# Nanobody variants against a Nocardia PPOX class enzyme

The target was a PPOX class probable F420-dependent enzyme from Nocardia.

Target sequence: MALTLQERQEFLAQPHIGALAVAVAPDRAPLNVPIWYQYEPGGELWILTGVESVKLRRLRDAGRFSLMAQVLEPTVRYVTAEGPITRVEPMTDAMHREMAARYLPPDKVDPYLKFAESHGDQVAVFMRPEKWLSADLGDLSELG

Starting nanobody, numbered sequentially along the chain: EVQLVESGGGLVQAGGSLRLSCVASGITLSKRFLAWYRQPPGNERDWVATILDDSTYYADSVKGRFTVSRDNAKNTLYLQMNSLEPEDTATYYCWDLKNKIWGQGTLVTVSS

In silico complex, binder last:
């Protein structure tokens, strides 16, 4: 069963590990890696990546990306959103903390931010979701 | 000694144009990533535009009206602002990601 738009947006608003997909060349499979993301319903989806990273180069060249997230509980579900990149900004301390706090327990946020200081300059890459794919496969533990 | 200096601000009538410049001294501007921000009176600093290598990105509020560019030979970042509106009134800053510095800002006032 496909999810409604509201259900898709609410799903991505929760901190799932995303699968980032970015087109590369016609004879190459897409770049496909796990990534943290931020999303609020009705808004743009954003990710953080290093300014010198392969990810940023591929994102810039493609001009768009896809992000999928999934869960197994309480039902098996996934949501994919894809669209054009709309803005690229320097990562601020507030963005970095917001992203870390979304995925880490409170007592791990400051240690993580200190650890991350050695990773070089980062940017925030924003995407406007334009196309969605989703499914709810139900509680598969009850198949009989 | 090491600084970014914005210029080109001023008072302009709605519908008018201004070109802002950001000149670096004591350093070379980042070849990869530069940005413009603005701070409206009494508000927080908002992102306006980014230049990343050959690509440009704009806030929705300025798309189609503003153009960011750079001249590496002159060590200068530009912001061309057309069809100005009173809502564009702000102090405009350039940001160099590599050197992690702001300029002092240049005030743009758009009168109705």
């Amino acid at each position: 069963m496909a999810l409604t738009l509201q259900e898709r947006q609410e799903f991505l608003a929760q901190p799932h590990i995303g699968a980032l997909a970015v087109a590369v060349a016609p004879d190459r499979a897409p770049l496909n890696v796990p990534i943290w993301y931020q999303y609020e319903p009705g808004g743009e989806l954003w990710i953080l990546t290093g300014v010198e990273s392969v990810k940023l180069r591929r994102l810039r060249d493609a001009g768009r990306f896809s992000l999928m997230a999934q869960v197994l509980e309480p039902t098996v579900r996934y949501v994919t959103a894809e669209g054009p990149i709309t803005r690229v900004e320097p990562m601020t301390d507030a963005m970095h903390r917001e992203m870390a706090a979304r995925y880490l327990p409170p007592d791990k946020v400051d240690p993580y931010l200190k650890f991350a200081e050695s990773h070089g300059d980062q940017v925030a890459v924003f995407m406007r979701p334009e196309k969605w794919l989703s499914a709810d496969l139900g509680d598969l533990s009850e198949l009989g | 000694e090491v600084q970014l200096v914005e210029s080109g601000g001023g008072l302009v009538q709605a519908g008018g144009s201004l070109r802002l410049s950001c000149v670096a001294s004591g350093i070379t501007l980042s070849k990869r990533f530069l940005a413009w921000y603005r701070q409206p009176p009494g508000n927080e600093r908002d992102w306006v535009a980014t230049i990343l290598d050959d690509s440009t990105y704009y806030a929705d509020s300025v798309k189609g009206r503003f153009t960011v560019s750079r001249d590496n030979a002159k060590n200068t970042l530009y912001l061309q602002m057309n069809s100005l509106e009173p809502e564009d009134t702000a102090t405009y800053y350039c940001w160099d990601l590599k050197n992690k510095i702001w300029g002092q800002g240049t005030l743009v006032t758009v009168s109705s």

All structures and binding effects here came from computation, and none was measured.

## 1. Positions 33, 52 and 53

The first variant changed the nanobody's phenylalanine 33 to leucine in CDR1, and leucine 52 to threonine and aspartate 53 to arginine in CDR2. Together these were predicted to strengthen binding.

Phe33 had rested against the target's Val88, Glu89, Pro90 and Val123, whereas Leu33 met Val51, Pro90, Asp121 and Val123. Residue 52 left the target's Leu56 and Arg60 for Val51, and the charge reversal at 53 traded a salt bridge with Arg60 for one with the target's Glu52.

The pose also shifted. Framework residues Tyr37 and Trp47 gained hydrogen bonds to the target's Glu89 and Val88 backbone, respectively. The nanobody's Arg32 lost its bonds to Val51 and Glu52 but escaped the like charge of Arg60. No single change could be credited, and all three went into the template, the design on which further changes were made.

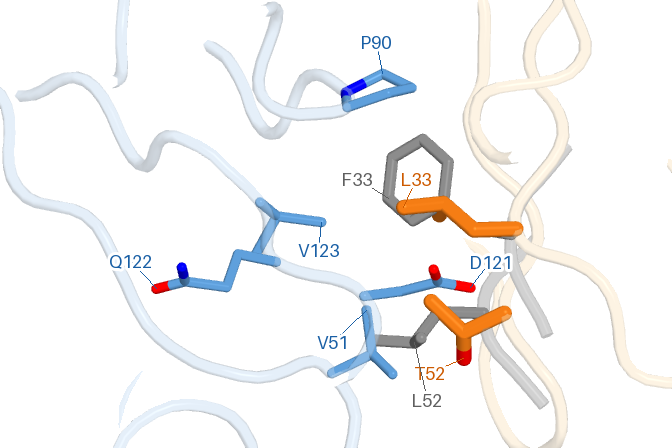
Phenylalanine 33 to leucine and leucine 52 to threonine, with the old binder overlaid on the new pose, old side chains gray, new ones orange, and target residues including Val51, Pro90 and Val123 blue. The close-ups each come from a single predicted structure, whose polar contacts are dashed; the discussion ignores those that don't recur across predictions.

## 2. Position 57

Changing tyrosine 57 to phenylalanine in CDR2 ranked better than the template. Both rings lay against the target's Leu56, Arg60 and Val88, and the backbone of the nanobody's Asp54 gained a hydrogen bond to Arg60. A ring without a hydroxyl may have suited this largely nonpolar patch better. Phe57 was carried forward.

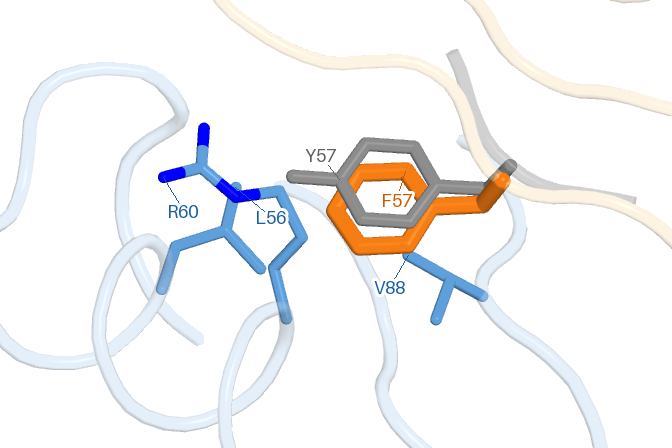
Tyrosine 57 to phenylalanine, with the target's Leu56, Arg60 and Val88.

## 3. Position 97

In CDR3, leucine 97 to asparagine was predicted to strengthen binding greatly. Leucine had touched the target's Pro90 and Asp121, placing a greasy side chain beside a carboxylate. Asparagine kept the proline contact and hydrogen-bonded to Asp121, so giving that acid a polar partner probably explained the gain.

The improvement came even though the nanobody's Asp54 lost its backbone bond to Arg60 and its Lys100 lost a salt bridge to the target's Asp93. Asn97 joined the template.

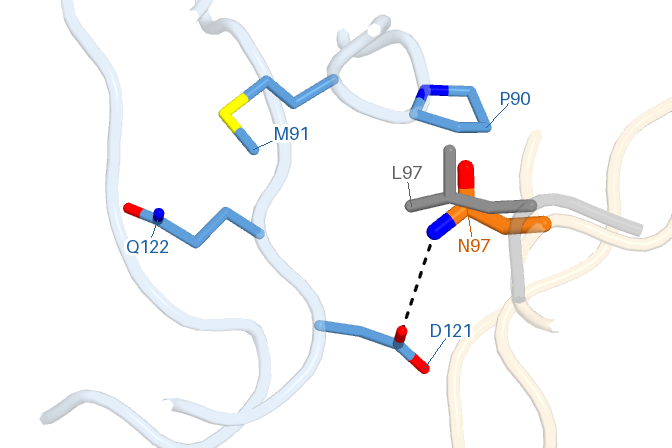
Leucine 97 to asparagine, with the target's Pro90, Met91, Asp121 and Gln122.

## 4. Positions 33, 53 and 57

This variant combined leucine 33 to valine, arginine 53 to proline and phenylalanine 57 to proline. It ranked far worse, and the template stayed.

The shorter Val33 no longer reached the target's Val123. Pro53 touched Val51 instead of pairing with Glu52, while Pro57 kept Val88 but lost Leu56 and Arg60. The nanobody's Ser55 also lost its hydrogen bond to Arg60. Two prolines might have strained CDR2, though that could not be separated from the lost contacts.

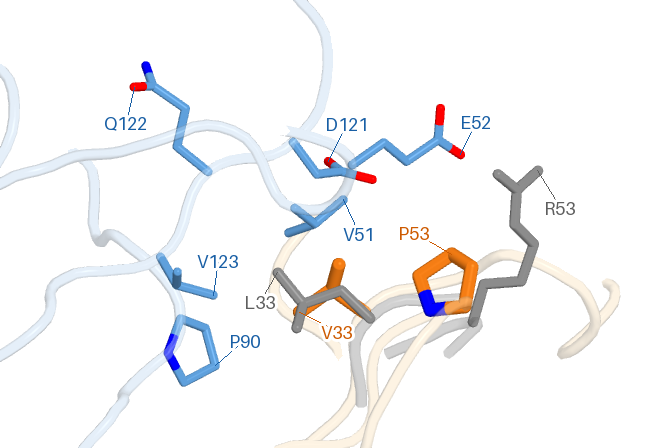
Leucine 33 to valine and arginine 53 to proline, with target residues including Val51, Glu52 and Val123.

## 5. Positions 33, 53 and 57

Leucine 33 to methionine, arginine 53 to leucine and phenylalanine 57 to histidine were together predicted to weaken binding sharply, and were dropped.

Met33 missed the target's Val123, and Leu53 only grazed Glu52, with no charge to pair with it. His57 retained phenylalanine's neighbors on the target but offered them a more polar ring. Ser55 of the nanobody again stopped hydrogen-bonding to Arg60. Any of these could have contributed.

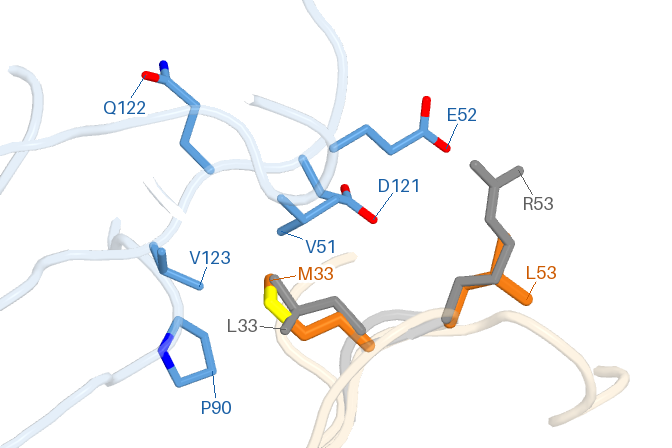
Leucine 33 to methionine and arginine 53 to leucine, with target residues including Glu52, Pro90 and Val123.

## 6. Position 53

With arginine 53 to lysine, the variant ranked about level with the template, which kept its arginine. Lysine made only glancing contact with the target's Glu52, so the salt bridge disappeared. So did the close approach of the nanobody's Asp54 to that same acid. Either the bridge was worth little, or relief of the repulsion offset its loss.

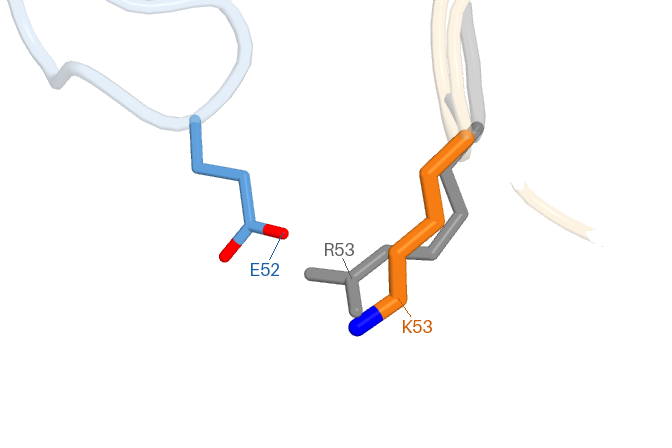
Arginine 53 to lysine, with the target's Glu52.

## 7. Position 33

A large predicted weakening of binding followed the change of leucine 33 to tryptophan. The indole kept leucine's contacts with the target's Val51, Pro90, Asp121 and Val123, reached Gln122, and hydrogen-bonded to Asp121. The nanobody's Asp54 and Asn97 gained hydrogen bonds too.

These contacts did not explain the result. The ring may simply have been too bulky to sit comfortably, and Leu33 was retained.

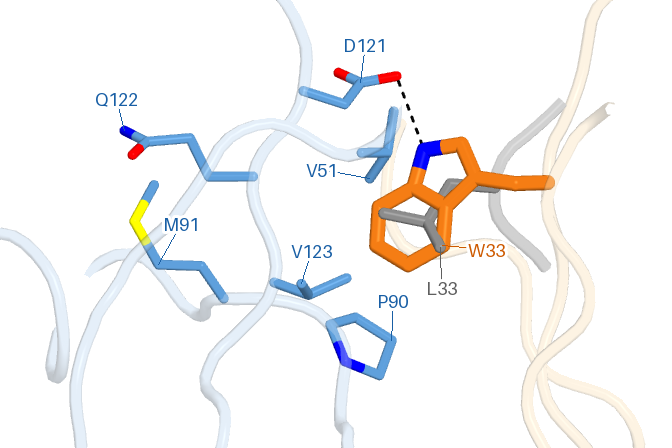
Leucine 33 to tryptophan, with target residues including Pro90, Asp121, Gln122 and Val123.

## 8. Position 50

Threonine 50 to tyrosine, in CDR2, ranked far worse and yielded no reliable binding pose. In the template, Thr50 hydrogen-bonded to the backbone of the target's Val88, in a strand. A small hydroxyl side chain suits such a close approach, and tyrosine probably could not fit the same space. Threonine stayed.

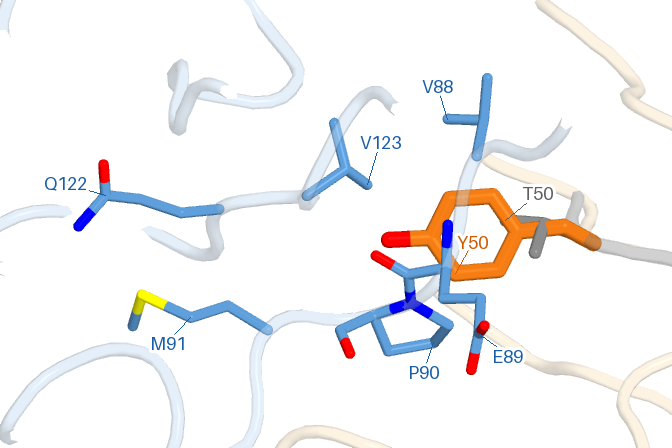
Threonine 50 to tyrosine, overlaid on the template's pose, with target residues including Val88, Glu89 and Pro90.

## 9. Position 33

Changing leucine 33 to isoleucine was predicted to weaken binding. Ile33 still met the target's Val51, Pro90 and Asp121 but lost Val123. Gains elsewhere, including a restored salt bridge from the nanobody's Lys100 to the target's Asp93, did not compensate.

These side chains are isomers, so shape was the likely cause: isoleucine branches nearer the backbone and may have filled the site less well. The template kept leucine.

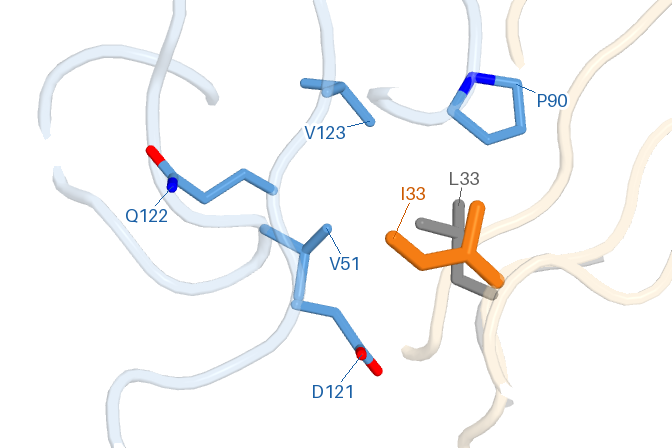
Leucine 33 to isoleucine, with target residues including Val51, Pro90, Asp121 and Val123.

## 10. Positions 50, 55 and 57

Three CDR2 changes came together: threonine 50 to serine, serine 55 to arginine and phenylalanine 57 to glutamine. The variant ranked far below the template and was set aside.

No dependable pose emerged, leaving only the old contacts to reason from. Ser55 had hydrogen-bonded to the target's Arg60, which an arginine might repel. Glutamine removed the ring beside the target's Leu56 and Val88. Serine preserved the hydroxyl that Thr50 had offered the Val88 backbone, but its individual effect remained unknown.

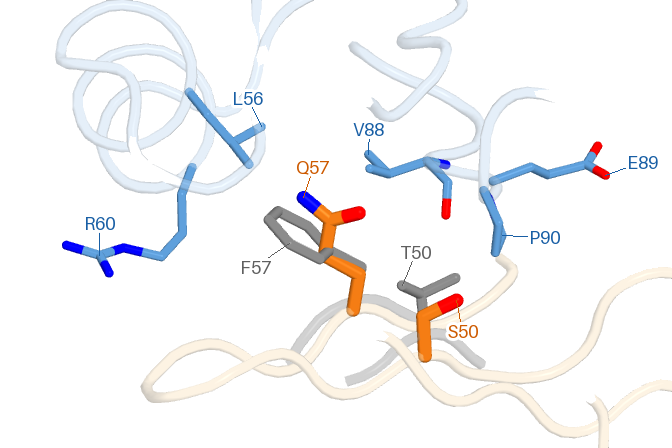
Phenylalanine 57 to glutamine and threonine 50 to serine, overlaid on the template's pose, with target residues including Leu56, Arg60 and Val88.

## 11. Positions 35, 57 and 97

Alanine 35 to glycine in CDR1 was combined with phenylalanine 57 to proline and asparagine 97 to leucine. Predicted binding was much weaker, so the template stood.

The complex could not be modelled with confidence. Glycine removed the methyl group that had touched the target's Pro90, proline removed the ring facing Leu56 and Arg60, and leucine could not hydrogen-bond to Asp121. That last change reversed variant 3, making it a likely contributor.

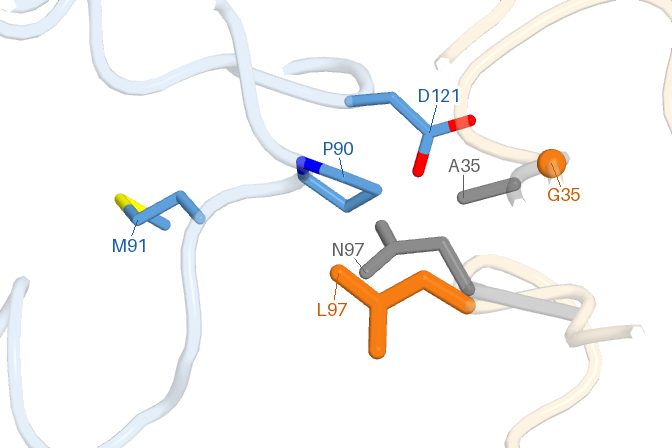
Asparagine 97 to leucine and alanine 35 to glycine, overlaid on the template's pose, with the target's Pro90, Met91 and Asp121.

## 12. Positions 52, 55 and 95

Threonine 52 to methionine and serine 55 to glutamate in CDR2, with tryptophan 95 to asparagine in CDR3, ranked far worse and were not kept.

Met52 extended beyond the target's Val51 to Leu56 and Val123, and Glu55 replaced a hydrogen bond to Arg60 with a salt bridge. However, Asn95 made no lasting contact where tryptophan had leaned on Pro90, and the nanobody's Leu33 lost touch with Asp121. Crowding by methionine or loss of the indole might have outweighed the new contacts.

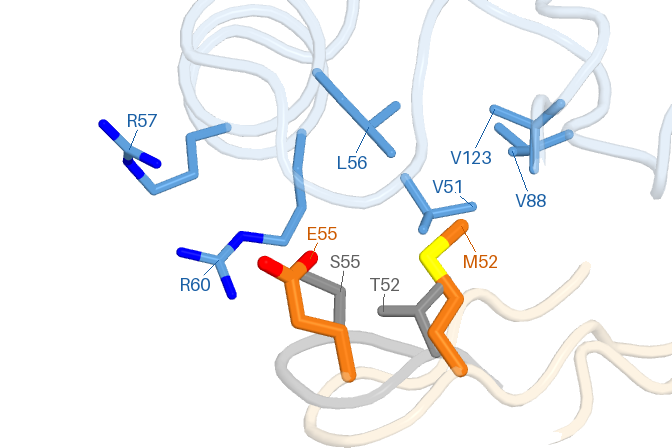
Threonine 52 to methionine and serine 55 to glutamate, with target residues including Val51, Leu56, Arg60 and Val123.

## 13. Positions 53, 95 and 100

This variant changed arginine 53 to histidine and, in CDR3, tryptophan 95 to lysine and lysine 100 to arginine. Predicted binding was essentially unchanged, and the template remained.

His53 lay against the target's Glu52 and formed a hydrogen bond in place of the salt bridge. Lys95 gave up Pro90 and just brushed Thr92. Arg100 formed a salt bridge with Asp93, which lysine had scarcely reached in the template. Gains and losses may have cancelled, but Trp95 was evidently replaceable in this combination.

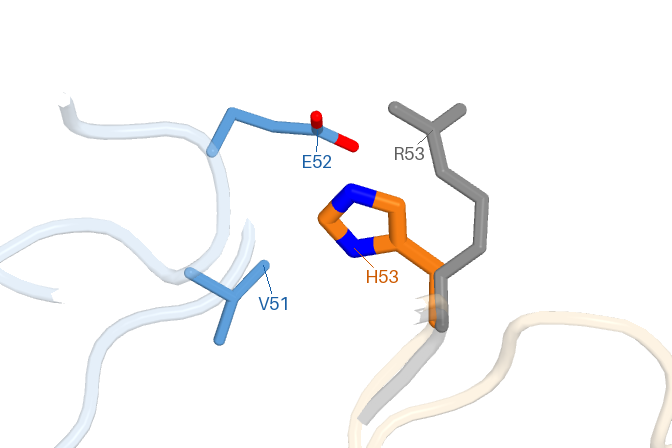
Arginine 53 to histidine, with the target's Val51 and Glu52.

## 14. Positions 53, 55 and 57

Combining arginine 53 to histidine, serine 55 to proline and phenylalanine 57 to methionine ranked far worse, leaving the template in place.

His53 again hydrogen-bonded to the target's Glu52 instead of forming a salt bridge. Pro55 touched Arg60 but lacked serine's hydrogen bond, and Met57 met the same target residues as phenylalanine with a more flexible chain. Since histidine had been tolerated in variant 13, positions 55 and 57 were the likelier causes.

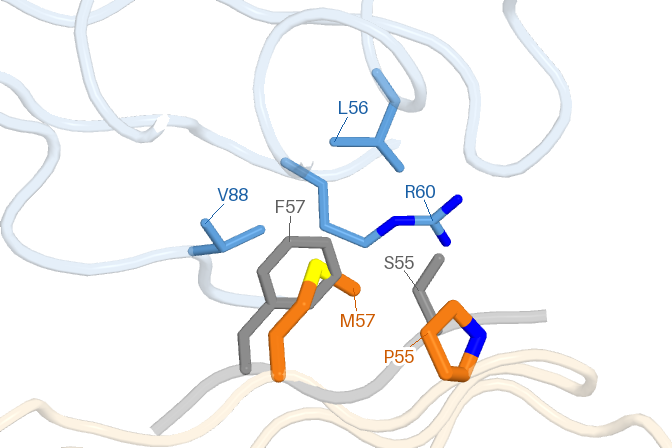
Phenylalanine 57 to methionine and serine 55 to proline, with the target's Leu56, Arg60 and Val88.

## 15. Position 33

Leucine 33 to lysine was predicted to weaken binding severely, and no credible pose was found. Although the target's Asp121 lay nearby, leucine's other neighbors were the nonpolar Val51, Pro90 and Val123. Burying a charge among them was probably too costly, and the change was discarded.

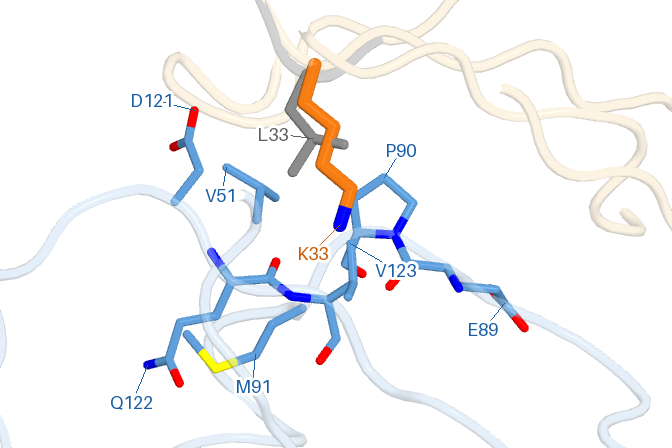
Leucine 33 to lysine, overlaid on the template's pose, with target residues including Val51, Pro90, Asp121 and Val123.

## The best design and what the predictions favored

Variant 3 was the overall best, carrying Leu33, Thr52, Arg53, Phe57 and Asn97. It ranked far better than the starting nanobody and had a confidently predicted interface.

Final sequence: EVQLVESGGGLVQAGGSLRLSCVASGITLSKRLLAWYRQPPGNERDWVATITRDSTFYADSVKGRFTVSRDNAKNTLYLQMNSLEPEDTATYYCWDNKNKIWGQGTLVTVSS

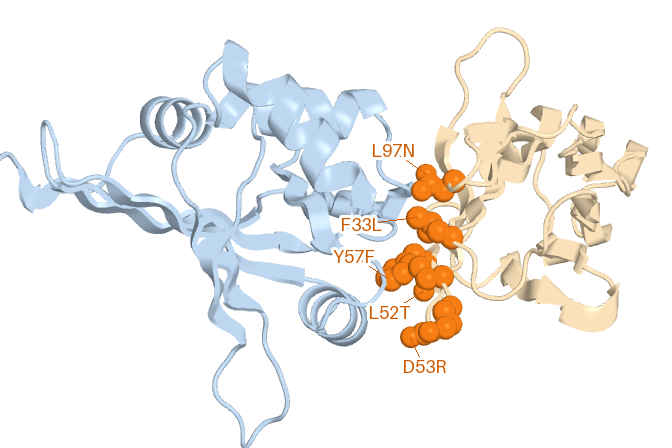
The whole final complex, with the target pale blue, the binder pale orange, and side chains that differ from the start as orange spheres.

The predictions favored a well-fitted nonpolar contact around the target's Val51, Pro90 and Val123, supplied by the nanobody's Leu33, with Ala35 and Trp95 also touching Pro90. Beside it, they favored a polar partner for the target's Asp121, and Asn97 gave the largest gain from a single change. At the target's Leu56, Arg60 and Val88, Phe57 was preferred over tyrosine.

Along the target's strand, the nanobody's Tyr37 hydrogen-bonded to Glu89, while Trp47 and the small Thr50 bonded to the Val88 backbone. Position 53 was more forgiving, accepting arginine or lysine near the target's Glu52.

The predictions argued against extra bulk, charge or early branching at nanobody position 33, and against a large ring at 50. Every variant that put proline in CDR2 or replaced Ser55 or Phe57 also ranked far worse, though always alongside other changes. Extra contacts alone were no guarantee of stronger predicted binding.